Client: The target is a bacterial tetratricopeptide repeat protein: MKKILILILTLASVQGFTEEFNASTEYSRLETLYNHEIELGHYDRAIKILLDLDEMFPGETEILFKLVDAYVKKGKAVPCWIMLSPWSAATESDILNRKKAEKLLENKDLKNHCN

The starting nanobody is: QVQLVESGGGLVQAGDSLRLSCAASGRTFGVLTTAWFRQAPGKEREFVAAIDLNDGGTYYADSVRGRFTISKDNAKNTVNLRMNSLKSEDTAIYYCAAARLDITEFPDDQSLYSYWGQGTQVTVSS

Here is the predicted structure of the unmutated complex.
């Protein structure tokens, strides 16, 4: 009797790999839609897309920065919860994104709607 | 993670008044707009009224302007719809909806609302 040794290379569980791929694909789809709505000046729709992205990727500093930028383009006060959210600080890019958001708000009224 | 529960629906006669309430619970921190939509049998869901929870600005569909009033009760964390001079064409399921942004244009765009209640039936007879 000969046993066949099967070498199985696993990078991730099938479920874990599928979830990461679906999230990356959905991120790209929503980012494309966001760019389109911004180009058209549909700021409420653009903000809604960013809120969906923020829910999927909490603390992602590019999303949080884009929220600040979209509110500024809309001409409305930035809701305080955005700057009060826990921003990722893992990379130099994360720190830069936070500083860019703070720069955008330098001469703006920040209305406190946080309870 | 926001739960919306409507109450106050029922059967009334034409000309009557009715008050609907929408109670919000869960992570309500980021809810900035609340609206009422309605759906009559065989029709598409339509906008009724919205309130901006930041500045108190209100929006109404033309069909209800002057008859319906949307308001916020901060103490109860509810949004209310007072419906006066009810007509048979007001018969519908009324849905509460909430958005995580302050809507300044197109409050009737359903895609802007992230959270929806299960609805409450309003029936106006005669």
């Amino acid at each position: 009797m000969k046993k066949i040794l099967i070498l199985i290379l696993t990078l991730a569980s099938v479920q874990g790999f599928t979830e990461e791929f679906n999230a990356s694909t959905e991120y790209s789809r929503l980012e494309t839609l966001y760019n389109h709505e911004i180009e058209l000046g549909h700021y409420d729709r653009a903000i809604k897309i960013l809120l969906d992205l923020d829910e999927m990727f909490p603390g992602e500093t590019e999303i949080l920065f884009k929220l600040v930028d979209a509110y500024v383009k809309k001409g409305k006060a930035v809701p305080c919860w955005i700057m009060l959210s826990p921003w990722s600080a893992a990379t130099e890019s994360d720190i830069l994104n936070r500083k860019k958001a703070e720069k955008l708000l330098e001469n703006k009224d920040l209305k406190n709607h946080c309870n | 993670q926001v739960q919306l529960v409507e109450s106050g629906g029922g059967l009334v006669q034409a000309g009557d008044s009715l008050r609907l309430s929408c109670a919000a619970s869960g992570r309500t921190f980021g809810v900035l707009t609340t609206a009422w939509f309605r759906q009559a049998p065989g029709k598409e869901r339509e906008f009724v009224a919205a309130i901006d929870l930041n500045d108190g600005g209100t929006y109404y569909a033309d069909s209800v302007r002057g008859r319906f009033t949307i308001s916020k009760d901060n103490a109860k964390n509810t949004v209310n719809l007072r419906m006066n001079s009810l007509k048979s064409e007001d018969t519908a399921i009324y849905y509460c909806a909430a958005a995580r942004l302050d809507i300044t244009e197109f409050p009737d765009d359903q895609s802007l609302y992230s959270y929806w209640g299960q609805g409450t039936q309003v029936t106006v007879s005669s």

How does it sit?

Consultant: All structures and binding effects here are computed rather than measured. Numbering runs sequentially along each chain.

CDR3 makes most of the contacts. Its Leu101 rests against the target's helical Asp44, Ile47 and Leu51, and its Leu112 against Asp44, Arg45 and Lys48. Binder residues Arg100, Asp102 and Asp109 form salt bridges with target Asp54, Lys74 and Arg45, respectively, while Thr104 and Glu105 hydrogen-bond through the backbone to target Asp44. In CDR1, Phe29 and Leu32 meet the target's Trp81 and Pro79.

Client: What does the first step, T104I in CDR3, do?

Consultant: It is predicted to impair binding, so it is dropped. Thr104 has its backbone bond to target Asp44 and lies against Lys74 and Lys76. With isoleucine, the binder cannot be placed reliably. Exchanging a hydroxyl for hydrocarbon may suit these charged surroundings poorly.

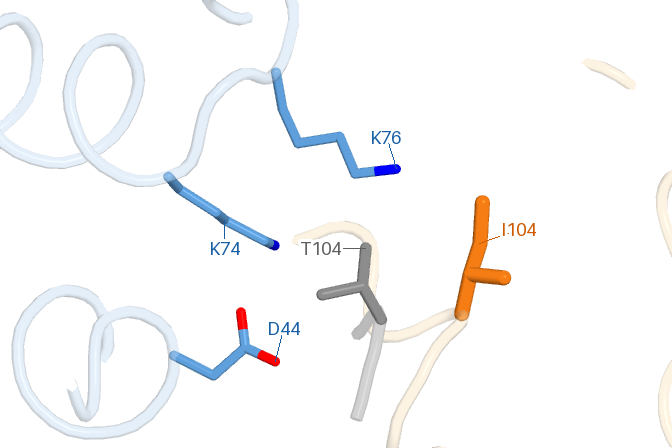
T104I beside target Asp44, Lys74 and Lys76, with the old side chain gray, the new one orange and target residues blue. Dashes in these pictures mark polar contacts in a single prediction; the description keeps to bonds found in a majority of the models.

Client: What about G30R in CDR1?

Consultant: Predicted binding is improved, and this becomes the best design so far. Glycine only grazes target Trp81, whereas arginine lies against that ring and forms a salt bridge with Asp54. The binder's Arg100 also gains bridges to target Asp52 and Glu55, though it nears the positive Lys48. A long side chain plausibly fills space that glycine leaves empty.

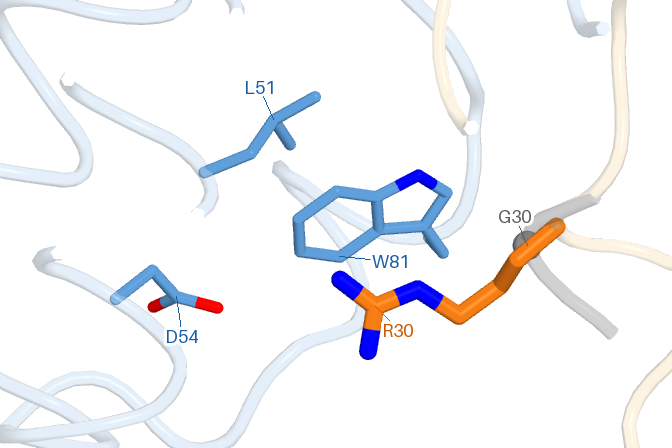
G30R with target Leu51, Asp54 and Trp81.

Client: And D102N in CDR3?

Consultant: Predicted binding is essentially unchanged, so Asp102 stays. Asparagine loses the salt bridge to target Lys74 but preserves the backbone hydrogen bond to it, suggesting that the charge is dispensable.

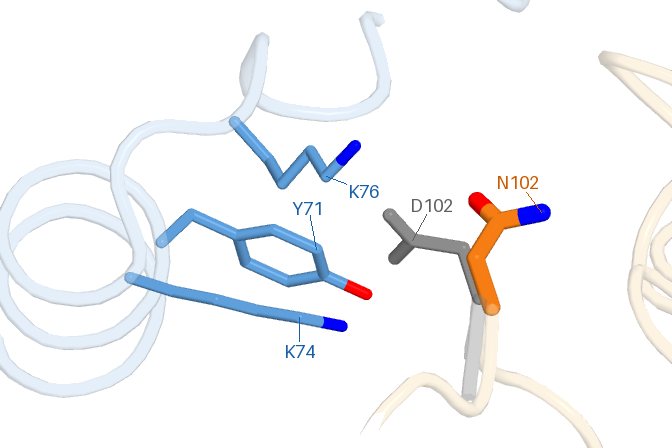
D102N with target Tyr71, Lys74 and Lys76.

Client: How does G56D in CDR2 fare?

Consultant: It makes no real difference to predicted binding and is not kept. Neither residue touches the target consistently, and a new salt bridge between binder Asp102 and target Lys76 brings no evident benefit.

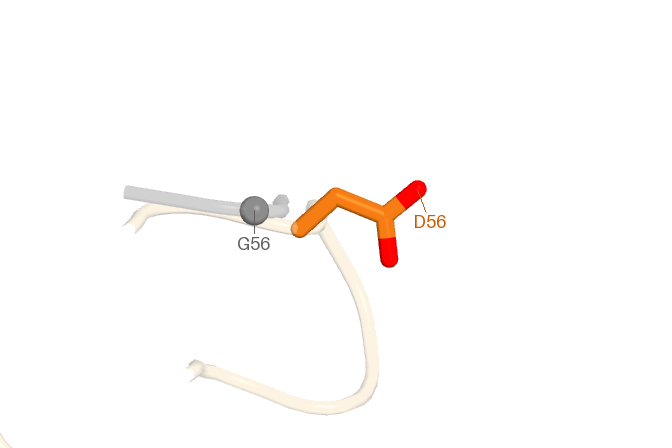
G56D, with no target residue near enough to be drawn.

Client: What happens with R30F?

Consultant: Predicted binding stays about level, and Arg30 remains. Phenylalanine still lies against target Trp81, but the bridge to Asp54 disappears, as do binder Arg100's bridges to Asp52 and Glu55 and its unfavorable approach to Lys48. Covering Trp81, which both side chains do, may matter more than charge.

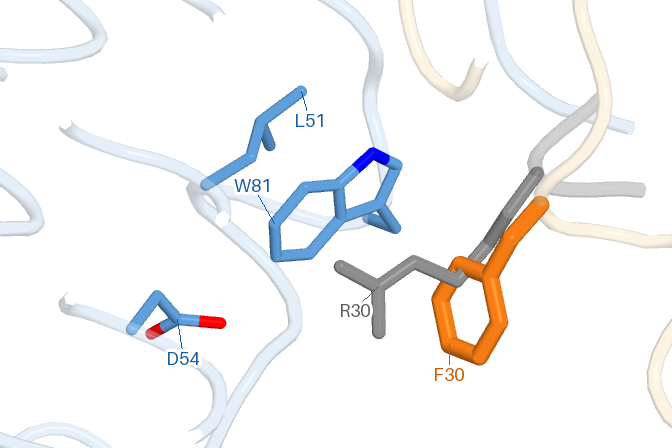
R30F with target Leu51, Asp54 and Trp81.

Client: And L32Y, also in CDR1?

Consultant: This edit is predicted to improve binding and joins Arg30 in the best design so far. Leucine here only brushes target Tyr71 and Pro79, and tyrosine only brushes Pro79 and Trp81. Such faint contacts do not explain the gain.

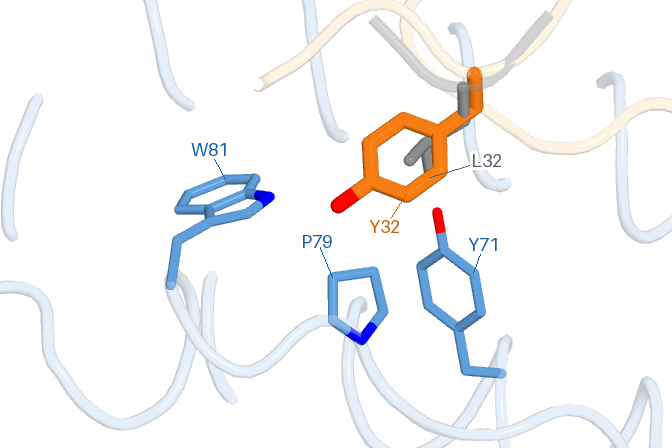
L32Y with target Tyr71, Pro79 and Trp81.

Client: What does T104D do?

Consultant: It leaves predicted binding about the same, so threonine stays. Aspartate preserves the backbone bond to target Asp44 and the contact with Lys74, adding salt bridges to Lys74 and Lys76. It also puts a negative charge near Asp44, so attraction and repulsion may cancel.

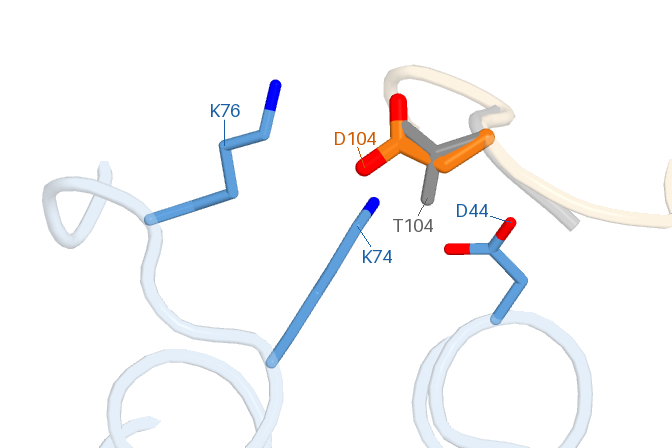
T104D with target Asp44, Lys74 and Lys76.

Client: What about D102V and E105Q together in CDR3?

Consultant: The pair is predicted to improve binding, and both are carried forward. Val102 gives up the salt bridge to target Lys74 but holds the backbone bond. Gln105 retains glutamate's hydrogen bonds to the target backbone at Tyr43 and Asp44, adds one at Gly41 and contacts His42. Being neutral, it no longer repels Asp44.

Elsewhere in the binder, Phe106 gains a backbone bond to target Asp44, Tyr32 settles against Trp81, and Ser111 loses a backbone bond to Lys48. Relieving the repulsion is a plausible explanation, but neither edit is tested alone.

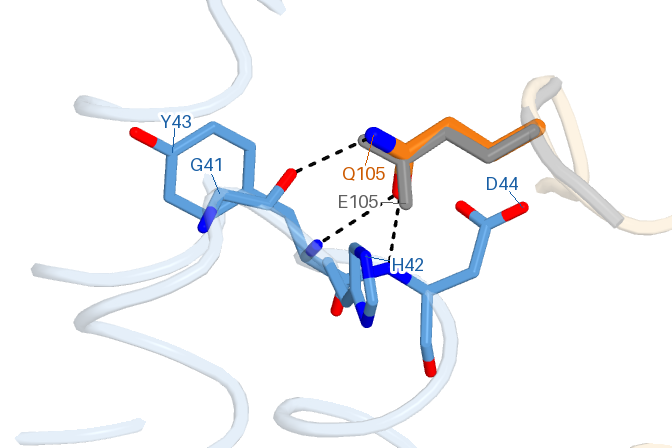
E105Q with target Gly41, His42, Tyr43 and Asp44.

Client: How does T104M fare on that design?

Consultant: Predicted binding is sharply reduced, and the edit is discarded. Methionine keeps threonine's contacts with target Asp44 and Lys74 and reaches Lys76, but binder Phe106 loses its backbone bond to Asp44. Taken with isoleucine, this suggests that larger hydrophobic side chains fit poorly here.

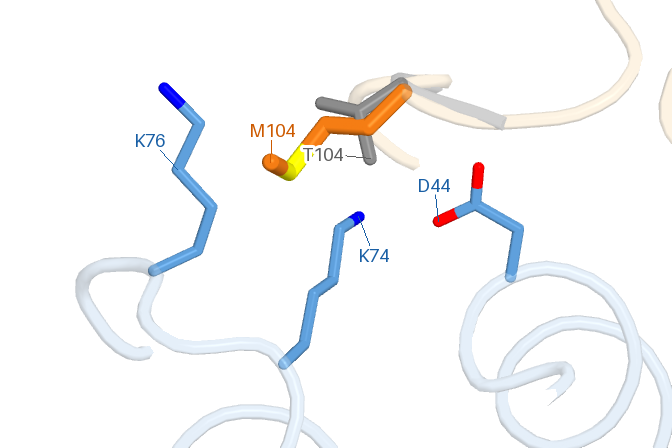
T104M with target Asp44, Lys74 and Lys76.

Client: And F29L in CDR1 with D109N in CDR3?

Consultant: Together they are predicted to impair binding severely, so neither is kept. Beforehand, Phe29 just skims target Asn115, while Asp109 forms a salt bridge with Arg45. The variant has no dependable placement. Losing that charge pair could be responsible, but the two effects cannot be separated.

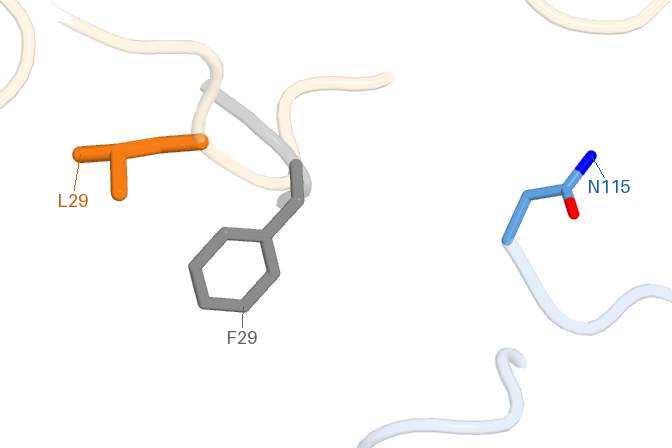
F29L near target Asn115, with the variant laid onto the earlier design's pose.

Client: What about L101P with F106L, both in CDR3?

Consultant: Predicted binding is greatly reduced, and both are dropped. In the best design so far, Leu101 covers target Asp44, Ile47 and Leu51, while Phe106 lies against His42 and Arg45 and bonds through the backbone to Asp44. The variant's position is too uncertain to show which contacts survive.

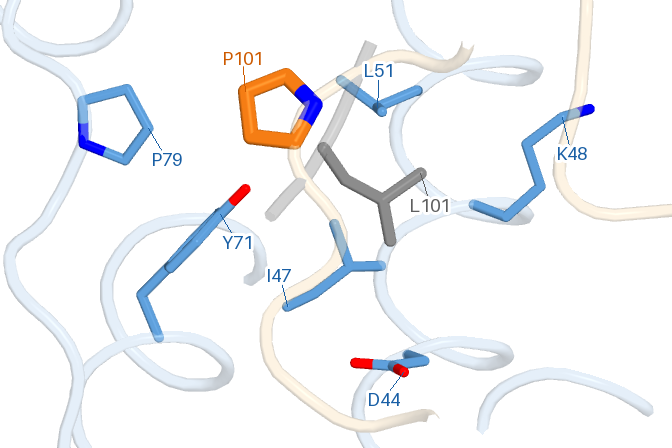
L101P laid onto the earlier design's pose, with target Asp44, Ile47, Lys48, Leu51, Tyr71 and Pro79.

Client: And L101P alone?

Consultant: By itself it is predicted to impair binding heavily, so leucine stays. Proline still touches target Ile47 and Leu51 but loses Asp44. New contacts, from binder Ile103 to target Asp44 and binder Arg30 to target Asp54, do not compensate. Proline's shorter reach and constrained backbone probably suit this helix face badly. It could account for the previous step's loss, leaving the effect of F106L unknown.

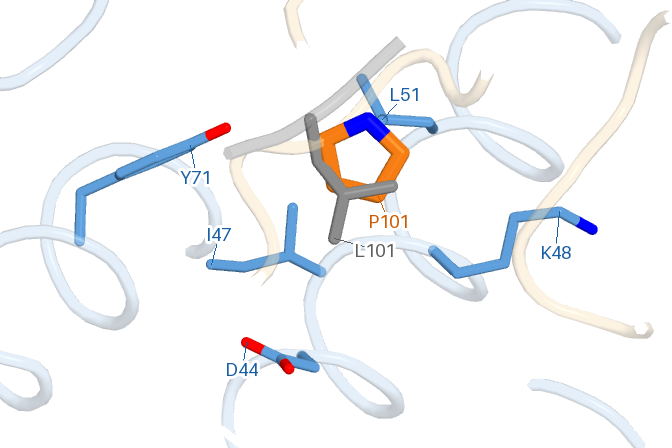
L101P with target Asp44, Ile47, Lys48, Leu51 and Tyr71.

Client: What does T104D do alongside F106Y?

Consultant: Predicted binding is reduced, and the pair is set aside. Asp104 again bridges to target Lys74 and Lys76 while sitting near Asp44. Tyr106 keeps target Arg45 but loses His42 and the backbone bond to Asp44. Binder Gln105 also loses His42, and Arg100 moves near target Asp52 and Lys48. The added hydroxyl may unsettle the loop, but T104D's earlier neutral result comes from a different design, so the cause is uncertain.

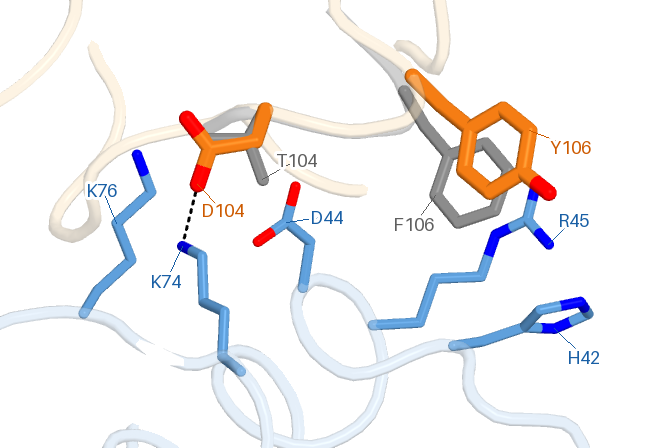
T104D and F106Y with target His42, Asp44, Arg45, Lys74 and Lys76.

Client: How about Y32R?

Consultant: This edit is predicted to impair binding and is not kept. Tyrosine lies against target Pro79 and Trp81, whereas arginine only glances off Pro79 and Asn115. Binder Arg30 loses Trp81 and Phe106 loses its bond to Asp44, although Ser111 regains its bond to Lys48. This nonpolar target patch seems to prefer an uncharged partner.

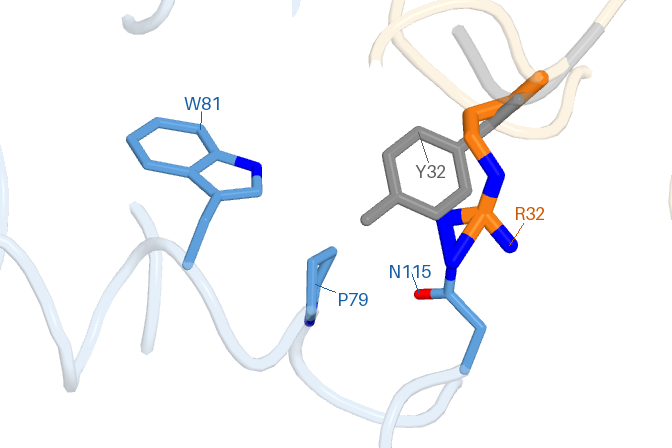
Y32R with target Pro79, Trp81 and Asn115.

Client: And Q105N?

Consultant: Predicted binding is strongly reduced, so glutamine stays. Asparagine keeps its own backbone bond to target Asp44 but loses the side-chain bonds to the backbone of Gly41, Tyr43 and Asp44, along with the His42 contact. Binder Phe106 loses its Asp44 bond and Arg45 contact, and Leu112 loses Lys48. One carbon shorter, the amide apparently cannot reach its partners.

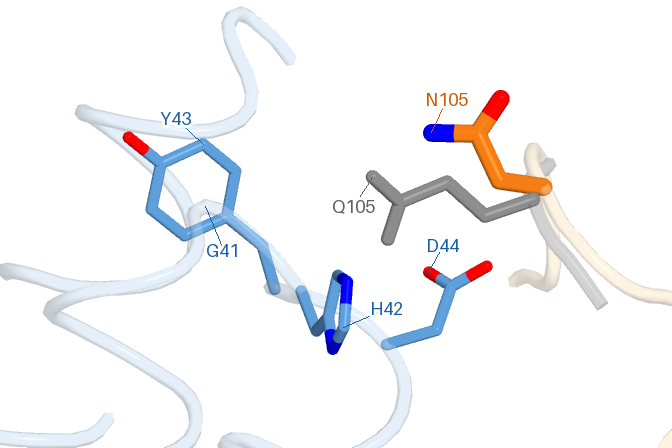
Q105N with target Gly41, His42, Tyr43 and Asp44.

Client: What about Y32L with T104D?

Consultant: The combination is predicted to improve binding, and both edits are kept. The restored Leu32 touches target Pro79 but not Trp81. Asp104 keeps the backbone bond to target Asp44 despite their like charges, bridges to Lys74 and rests against Lys76. Binder Ile103 and Phe106 also close against Asp44. A snugger CDR3 may explain the gain, but neither edit can take the credit alone. Earlier steps favor tyrosine at 32 and show no gain from Asp104, so context appears to matter.

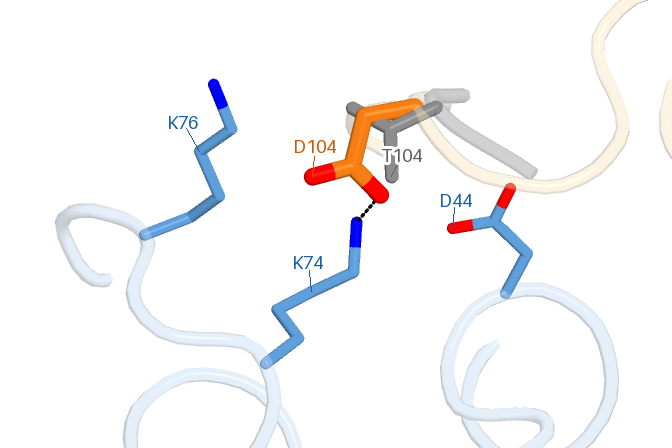
T104D with target Asp44, Lys74 and Lys76.

Client: Which design is best overall?

Consultant: That last one, carrying G30R, D102V, T104D and E105Q: QVQLVESGGGLVQAGDSLRLSCAASGRTFRVLTTAWFRQAPGKEREFVAAIDLNDGGTYYADSVRGRFTISKDNAKNTVNLRMNSLKSEDTAIYYCAAARLVIDQFPDDQSLYSYWGQGTQVTVSS

Its predicted binding is greatly improved over the start, and its modelled interface is confident.

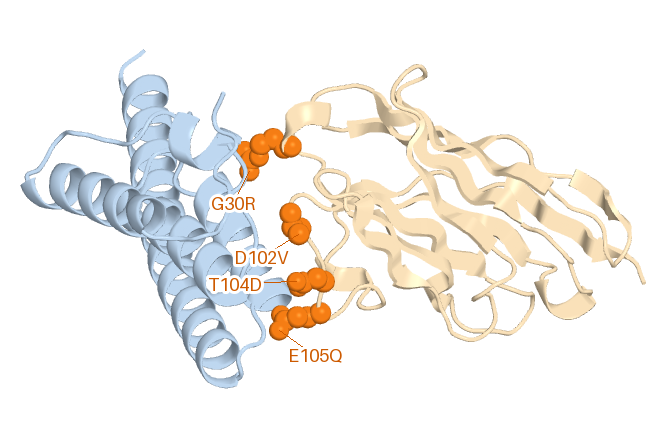
The final complex, with the target pale blue, the binder pale orange and side chains that differ from the start as orange spheres.

Client: So what does this target want from a binder?

Consultant: The predictions favor a CDR3 wrapped around target Asp44. That means leucine at binder position 101 against Ile47 and Leu51, glutamine at 105 reaching the backbone of Gly41, Tyr43 and Asp44, and probably phenylalanine at 106 against His42 and Arg45. Position 104 suits small, polar threonine or aspartate beside the target's lysines, while 102 needs no charge. Binder Asp109 seems worth keeping opposite target Arg45, though it is never changed alone.

In CDR1, they favor a large side chain at 30 covering target Trp81, and leucine or tyrosine at 32 near Pro79. They disfavor proline at 101, larger hydrophobic residues at 104, a shortened side chain at 105 and arginine at 32. Extra salt bridges alone do not reliably improve predicted binding.